Scientist: What surface of the target does this binder cover?

Colleague: The target is a cystatin-B-like protein from Xenia sp. Carnegie-2017, and the surface takes in its N-terminal end, a helix, and neighbouring strands and loops. Every structure and binding effect we discuss is computed, not measured.

Scientist: The target sequence is: MHLKLFLVCSILSFATGNVFRNIERANIPGGLGPLQKFNPLIQNLINQVRLDAESEAGHKFDNYLAMSYKSQIVGGTNYFVKVQIGLEKYVHLKVFVPFPFAKLPPTLLRIQLNKKKDDPIEYF

The starting design, a 69-residue minibinder, is: QVTEEDLEEFERILSQIASLLAKAREAKEKGESSDSEEEIEELKERYKEYKEVYQEFKAEFEEQKKRAQ

Modelled complex:
């Protein structure tokens, strides 16, 4: 752990220009984790914000199935979830989950409408 | 610990996948989408994966009930 951290810091100290831009993207605090498969815990999570998601979209969803997600650690966890809401109809949700000790519910932070099945989950 | 609410959530998830499968099959029979076959296969695979997880959860729930007695 310490040796790898020192190596990364040393590289940053020697770099300018394009390397700084690349390092800033790679080192954004709470960068996105890997794409993960659907699981029941994520479905339970997005169920808690379904009414908020429907309100933001302006209509009820016929279906509401978490397809995949990425996570980001930020004083809690942000979940970026691809949700199928009908045949060939998708949205991406950004849902914040506080640390468990806070005992606070998930919050829908943002929604991306009109997504396609193969649209990548990106930071937003 | 697996709860009865967890099992009910799994059942709702399986029902949602089945609903999407039914819609995808109907669209294929009507010729409304060329992507329906691919979506059907993906939904079938997901249904299988979740059914396996559900069966594991259900078995664990039954074991927890026996130990709690």
């Amino acid at each position: 752990m310490h040796l790898k951290l020192f190596l990364v810091c040393s590289i940053l100290s020697f770099a300018t220009g394009n390397v700084f831009r690349n390092i800033e993207r790679a080192n954004i605090p709470g960068g996105l984790g890997p794409l993960q498969k659907f699981n029941p815990l994520i479905q339970n999570l997005i169920n808690q914000v379904r009414l908020d998601a429907e309100s933001e979209a302006g209509h009820k969803f016929d279906n509401y199935l978490a397809m995949s997600y990425k996570s980001q650690i930020v004083g809690g966890t942000n979940y970026f979830v691809k949700v199928q809401i009908g045949l060939e109809k998708y949205v991406h949700l950004k849902v914040f989950v506080p640390f468990p000790f806070a005992k606070l519910p998930p919050t829908l932070l943002r929604i991306q409408l009109n997504k396609k099945k193969d649209d990548p989950i990106e930071y937003f | 610990q697996v709860t009865e609410e967890d099992l009910e959530e799994f059942e709702r998830i399986l029902s949602q996948i089945a609903s999407l499968l039914a819609k995808a099959r109907e669209a294929k029979e009507k010729g409304e989408s060329s992507d329906s076959e691919e979506e059907i296969e993906e939904l079938k695979e997901r249904y299988k994966e979740y059914k396996e997880v559900y069966q594991e959860f259900k078995a664990e729930f039954e074991e927890q009930k026996k130990r709690a007695q």

The first trial changes the binder's alanine 27 to tryptophan in helix 1 and aspartate 35 to glutamate in helix 2. Would that be expected to raise or lower binding?

Colleague: The start has no reliable pose, so its residues have no known partners. Predicted binding stays about the same, and the variant is just as hard to place.

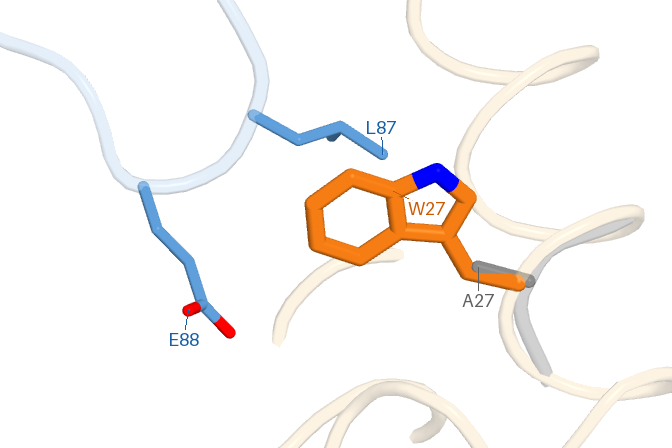
Alanine 27 to tryptophan near target Leu87 and Glu88, with the old binder overlaid on the new pose, the old side chain gray, the new orange and target residues blue. Each close-up shows one of several predicted models, with close polar atoms joined by dashes; some don't hold up in repeat predictions, and the text doesn't count them.

Scientist: With glutamine 16 to lysine and alanine 24 to valine, both in helix 1, is the design predicted to fare better or worse?

Colleague: Worse, by prediction. This adds positive charge and a branched side chain, but without a dependable pose, contacts cannot explain it.

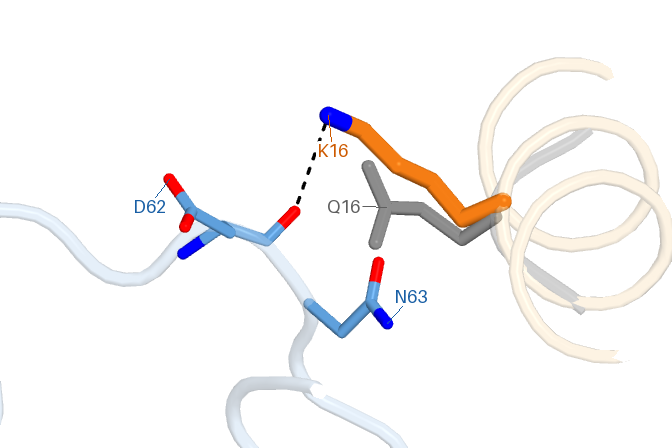
Glutamine 16 to lysine, overlaid near target Asp62 and Asn63.

Scientist: Suppose we swap lysine 23 to tyrosine in helix 1 and aspartate 35 to phenylalanine in helix 2. An upgrade?

Colleague: No, a predicted downgrade. Trading these charges for aromatic rings leaves the binder's position unresolved.

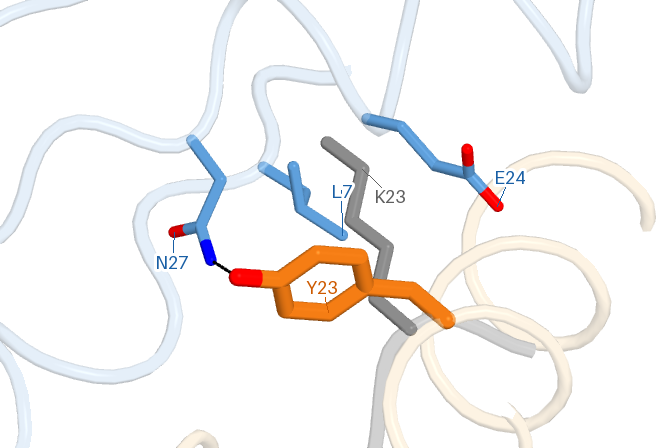
Lysine 23 to tyrosine, overlaid near target Leu7, Glu24 and Asn27.

Scientist: Estimate the effect on predicted binding of phenylalanine 10 to leucine in helix 1 with arginine 46 to lysine in helix 2.

Colleague: The pair likely maintains it. Both substitutions are conservative, and no trustworthy pose emerges.

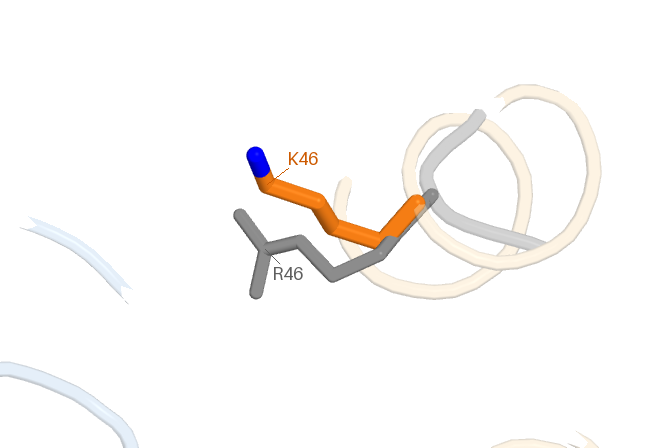
Arginine 46 to lysine, overlaid, with no target residue close enough to draw.

Scientist: With alanine 24 to tryptophan and glutamate 39 to tyrosine, one in each helix, is predicted binding tighter or looser?

Colleague: Looser, in the model. The rings find no dependable site, so the cause is unclear.

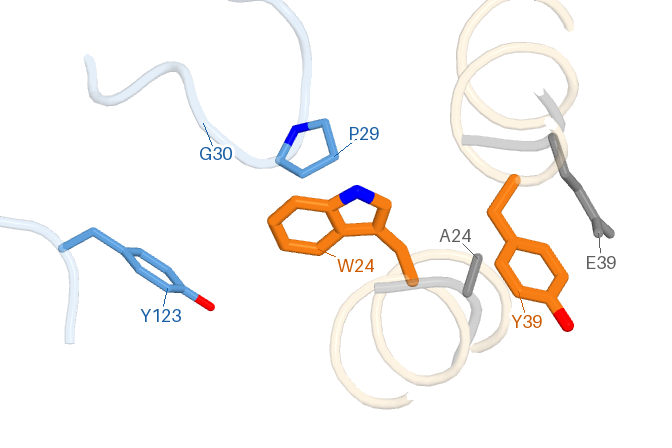
Alanine 24 to tryptophan and glutamate 39 to tyrosine, overlaid near target Pro29, Gly30 and Tyr123.

Scientist: Would glutamate 9 to phenylalanine and leucine 20 to lysine, both in helix 1, be expected to raise or lower binding?

Colleague: Lower it, most likely. One position gains a hydrophobic side chain and the other loses one, with no settled pose to separate their effects.

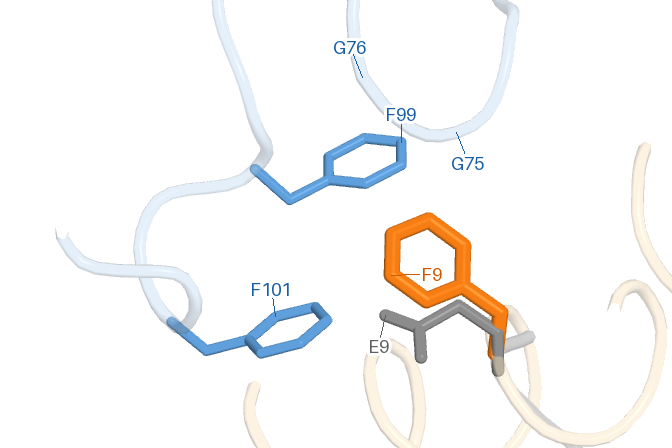
Glutamate 9 to phenylalanine, overlaid near target Gly75, Gly76, Phe99 and Phe101.

Scientist: Would glutamate 9 to histidine with lysine 23 to serine be better or worse?

Colleague: Worse, computationally. Again there are no credible contacts to say why.

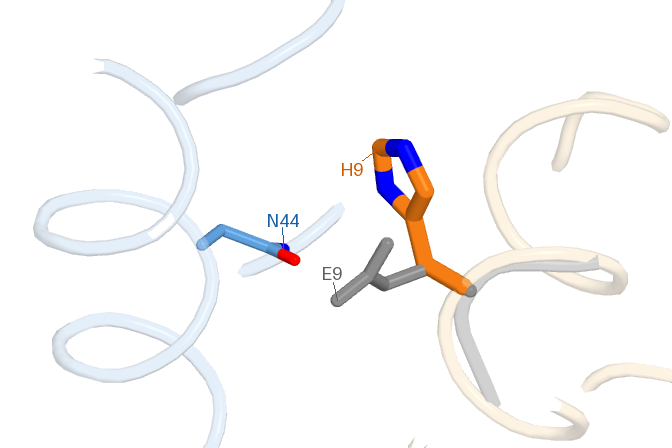
Glutamate 9 to histidine, overlaid near target Asn44.

Scientist: Suppose we take glutamine 1 to serine, at the binder's tip, with glutamate 9 to phenylalanine. Is that an upgrade?

Colleague: Yes, a large predicted upgrade, and it becomes the current lead. A pose now emerges, with binder Phe9 against target Pro40, Gln43 and Asn44, and binder Ser1 grazing target Lys4 and Leu7. A ring plausibly suits that uncharged helical patch better than a carboxylate, though neither substitution is tested alone. The earlier Phe9 variant also gave up binder Leu20, which may explain the difference.

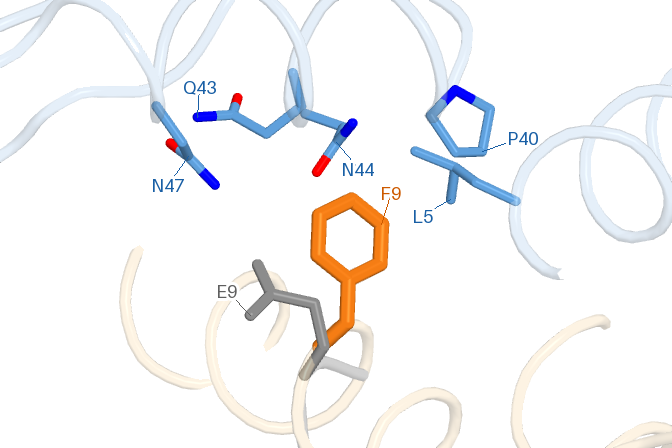
Glutamate 9 to phenylalanine, overlaid near target Pro40, Gln43 and Asn44.

Scientist: Estimate phenylalanine 10 to leucine with glutamate 39 to serine. What do the old residues touch?

Colleague: Binder Phe10 rests on target Leu12 and Pro40. Binder Glu39 hydrogen-bonds to target Gln84, Tyr90 and the Glu88 backbone, despite lying near Glu88's like charge. The pair is predicted to impair binding. The pose moves, leaving the leucine on target Phe6 and the serine on target Lys117. Serine is probably too short to keep those hydrogen bonds, though the smaller residue at 10 may also cost something.

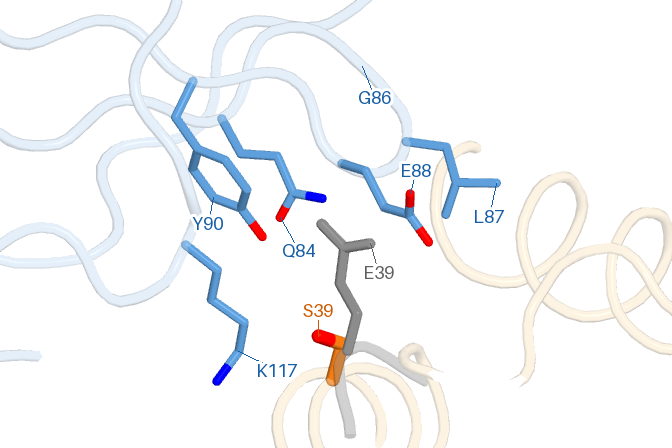
Glutamate 39 to serine near target Gln84, Glu88, Tyr90 and Lys117.

Scientist: Next come phenylalanine 9 to tyrosine and, in helix 2, valine 53 to isoleucine. The ring sits on the target's Pro40 patch and the valine on target Leu12. Is the predicted hold tighter or looser?

Colleague: Looser, as modelled. The tyrosine hydrogen-bonds to the backbone of target Pro40 and Asn44 but packs only against Asn44, while the isoleucine just brushes Pro40. The new bonds may not repay the lost packing.

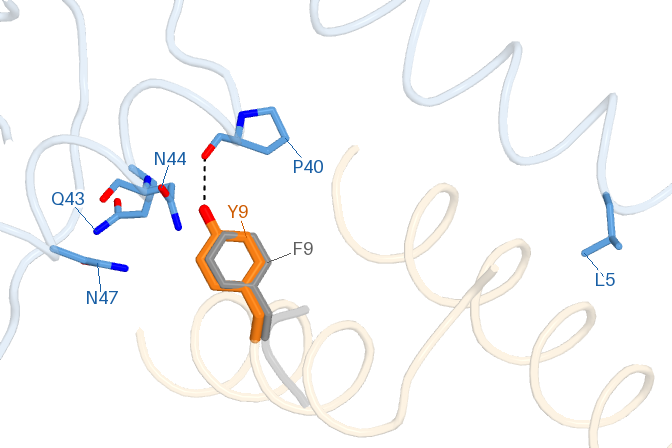
Phenylalanine 9 to tyrosine near target Pro40, Gln43 and Asn44.

Scientist: Threonine 3 to glycine alters a loop residue grazing target Lys4, and valine 53 to glutamine alters the contact with target Leu12. Would they be expected to raise or lower binding?

Colleague: Lower it sharply, most likely. Neither new residue holds a contact, the binder shifts, and its Phe57 leaves target Ile11. A polar amide may suit that greasy surface poorly, and glycine may loosen the binder's N-terminus.

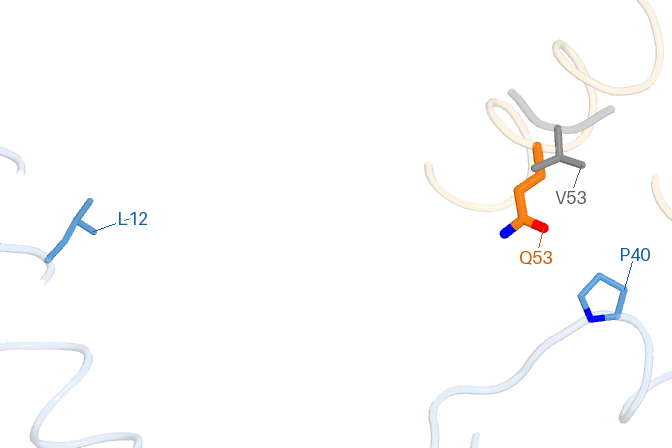
Valine 53 to glutamine near target Leu12 and Pro40.

Scientist: Take aspartate 6 to glutamine in helix 1 and glutamate 42 to glutamine in helix 2. The aspartate skims target Lys4; the glutamate lies on target Met67 and forms a salt bridge with Lys117. Better or worse?

Colleague: Worse, by prediction. The pose shifts, binder Gln6 has no lasting partner, and binder Gln42 hardly reaches target Lys117. Removing negative charge beside target lysines is the probable cost.

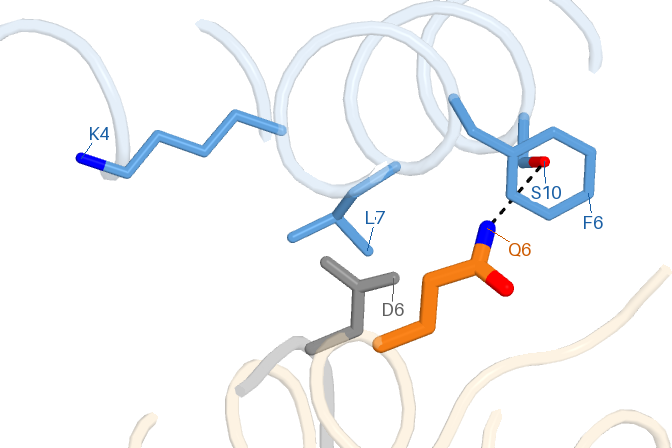
Aspartate 6 to glutamine near target Lys4, Phe6 and Leu7.

Scientist: Suppose helix 2 takes glutamate 49 to phenylalanine and valine 53 to methionine. The glutamate has no regular partner, and the valine meets target Leu12. An upgrade?

Colleague: Yes, a predicted upgrade, and both carry forward. Binder Phe49 covers target Phe38 and Pro40, and binder Met53 also reaches Pro40. Together they appear to bury a hydrophobic patch, with methionine perhaps fitting more flexibly than branched valine or isoleucine. Binder Gln16 also trades target Asn63 for Leu65.

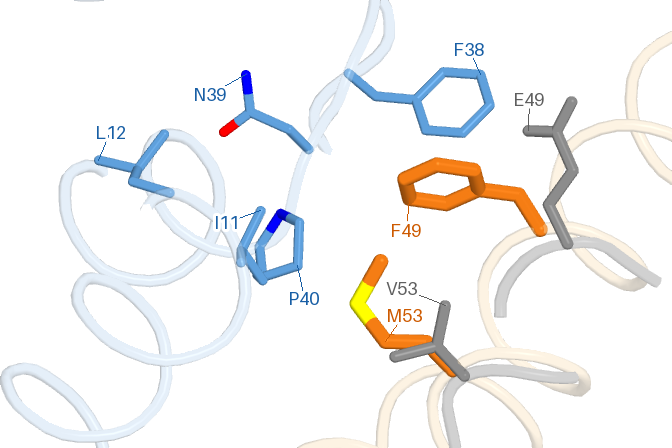
Glutamate 49 to phenylalanine and valine 53 to methionine near target Leu12, Phe38 and Pro40.

Scientist: Estimate arginine 46 to methionine with phenylalanine 57 to aspartate, also in helix 2. The arginine touches target Phe38 and hydrogen-bonds to Gln84; the phenylalanine leans on target Leu7.

Colleague: The pair is predicted to improve binding, and this becomes the current lead. Binder Met46 nestles among target Phe38, Leu65 and Met67, which seem suited to an uncharged chain. Binder Asp57 hydrogen-bonds to target His2 and the Met1 backbone. Either substitution could be responsible.

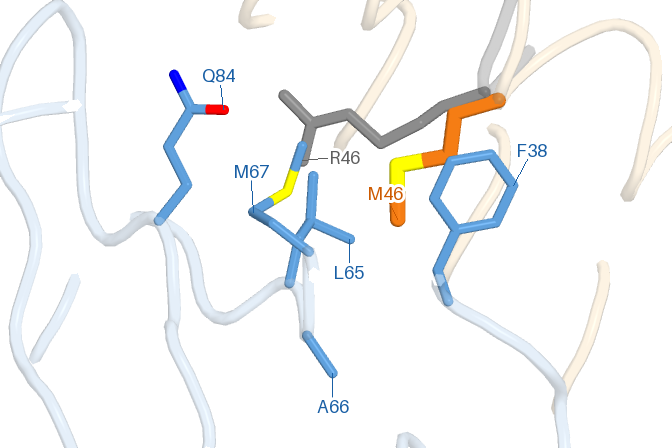
Arginine 46 to methionine near target Phe38, Leu65, Met67 and Gln84.

Scientist: Now serine 36 to phenylalanine and phenylalanine 49 to tyrosine, in the same helix. The serine brushes target Glu88, and the ring covers target Phe38, Asn39 and Pro40. Is the modelled hold tighter or looser?

Colleague: Neither; predicted affinity about matches the current lead, which stays. The tyrosine keeps the same partners, so its hydroxyl seems tolerated. Binder Phe36 settles on target Leu87 and Glu88 without evident benefit.

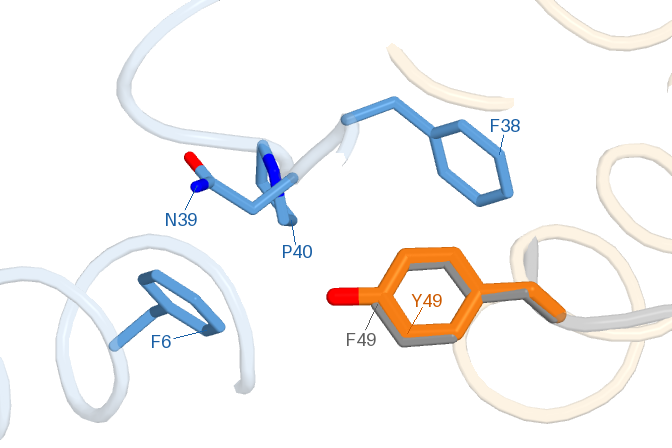
Phenylalanine 49 to tyrosine near target Phe38, Asn39 and Pro40.

Scientist: Would leucine 20 to tyrosine with glutamate 45 to glutamine be expected to raise or lower binding? The leucine, in helix 1, fits against target Asn63, Gln84, Gly86 and Leu87; the glutamate, in helix 2, pairs with target Lys37.

Colleague: Lower it greatly, most likely, and the pose is no longer reliable. Tyrosine may be too bulky there, and glutamine cannot form the salt bridge. The earlier lysine variant also fits a preference for leucine at 20, though neither trial isolates it.

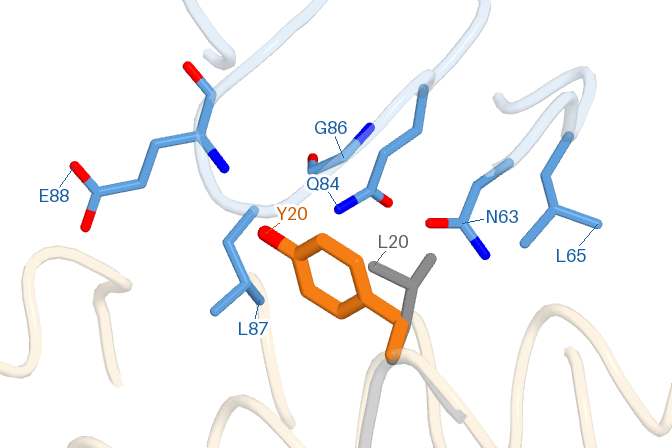
Leucine 20 to tyrosine, laid onto the earlier pose near target Asn63, Gln84, Gly86 and Leu87.

Scientist: Consider phenylalanine 49 to tryptophan and tyrosine 50 to leucine. Both old rings cover target Phe38, Asn39 and Pro40, and the tyrosine hydrogen-bonds to the Asn39 backbone. Better or worse?

Colleague: Worse, in the prediction. The tryptophan only skims target Phe38, and the leucine keeps Phe38 alone. Binder Phe10 also leaves target Pro40, and binder Glu45 loses its salt bridge. Despite new contacts from helix 1, the patch seems to prefer the previous ring shapes.

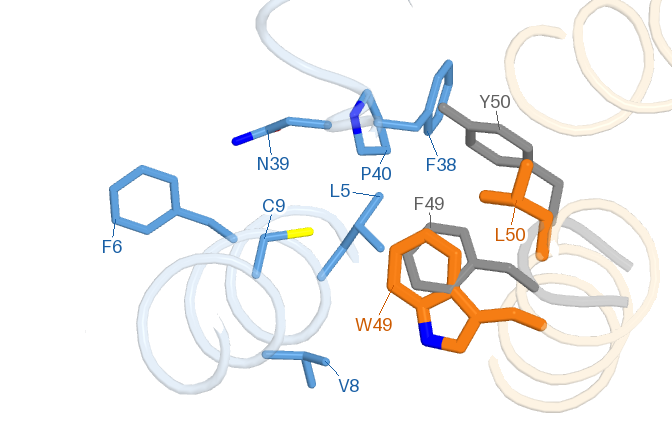
Phenylalanine 49 to tryptophan and tyrosine 50 to leucine near target Phe38, Asn39 and Pro40.

Scientist: Suppose we use aspartate 35 to serine and glutamate 42 to aspartate. The former sits near the like charge of target Glu88; the latter contacts target Met67 and Lys117. An upgrade?

Colleague: No, more of a wash in the model, so neither is kept. The serine brushes target Leu87 and Glu88, and binder Asp42 loses Met67 but retains the Lys117 salt bridge. Beside the glutamine variant, this suggests charge matters more than length at 42, though relieved repulsion at 35 could mask a loss.

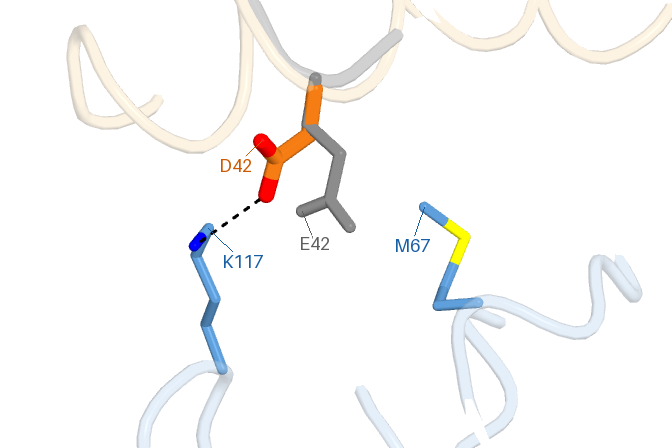
Glutamate 42 to aspartate near target Met67 and Lys117.

Scientist: Estimate glutamine 16 to glutamate with alanine 24 to serine. The glutamine touches target Leu65 and hydrogen-bonds to the Tyr64 backbone; the alanine grazes target Leu87.

Colleague: The pair is expected to maintain binding, so the current lead stands. The glutamate keeps those contacts and adds a salt bridge to target Arg50, while the serine rests on Leu87. Binder Tyr50 loses target Phe38, which may offset any gain.

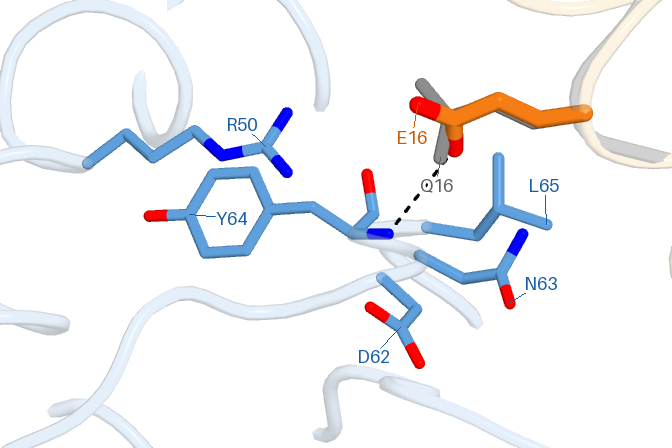
Glutamine 16 to glutamate near target Arg50, Tyr64 and Leu65.

Scientist: Which design is best overall?

Colleague: The one carrying glutamine 1 to serine, glutamate 9 to phenylalanine, arginine 46 to methionine, glutamate 49 to phenylalanine, valine 53 to methionine and phenylalanine 57 to aspartate. It is predicted to bind far better than the start, with a confident interface. Its sequence is: SVTEEDLEFFERILSQIASLLAKAREAKEKGESSDSEEEIEELKEMYKFYKEMYQEDKAEFEEQKKRAQ

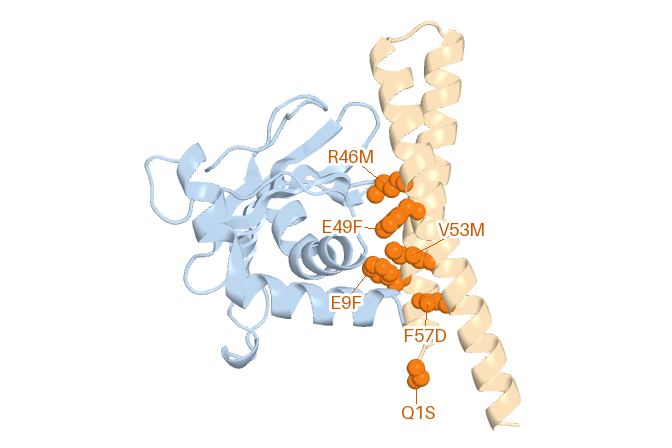
The whole final complex, with the target pale blue, the binder pale orange and side chains that differ from the start as orange spheres.

Scientist: So what does this target want from a binder?

Colleague: The predictions favor hydrophobic cover around target Phe38 and Pro40, from binder Phe9, Phe10, Phe49 (or tyrosine), Tyr50 and Met53. They also favor binder Met46 against target Leu65 and Met67, and Leu20 beside target Gly86 and Leu87. Around that core they favor acidic residues: binder Asp6, Glu42 and Glu45 facing target Lys4, Lys117 and Lys37, Glu39 bonding to target Gln84 and Tyr90, and Asp57 meeting the target's N-terminus.

The substitutions came in pairs, so single positions remain inferences. Still, the predictions argue against neutralizing those acids, putting a bulky or charged residue at 20 or a polar one at 53, and reshaping the rings at 49 and 50 into tryptophan and leucine. An extra hydrogen bond or salt bridge brings no predicted gain in the variants that also give up packing.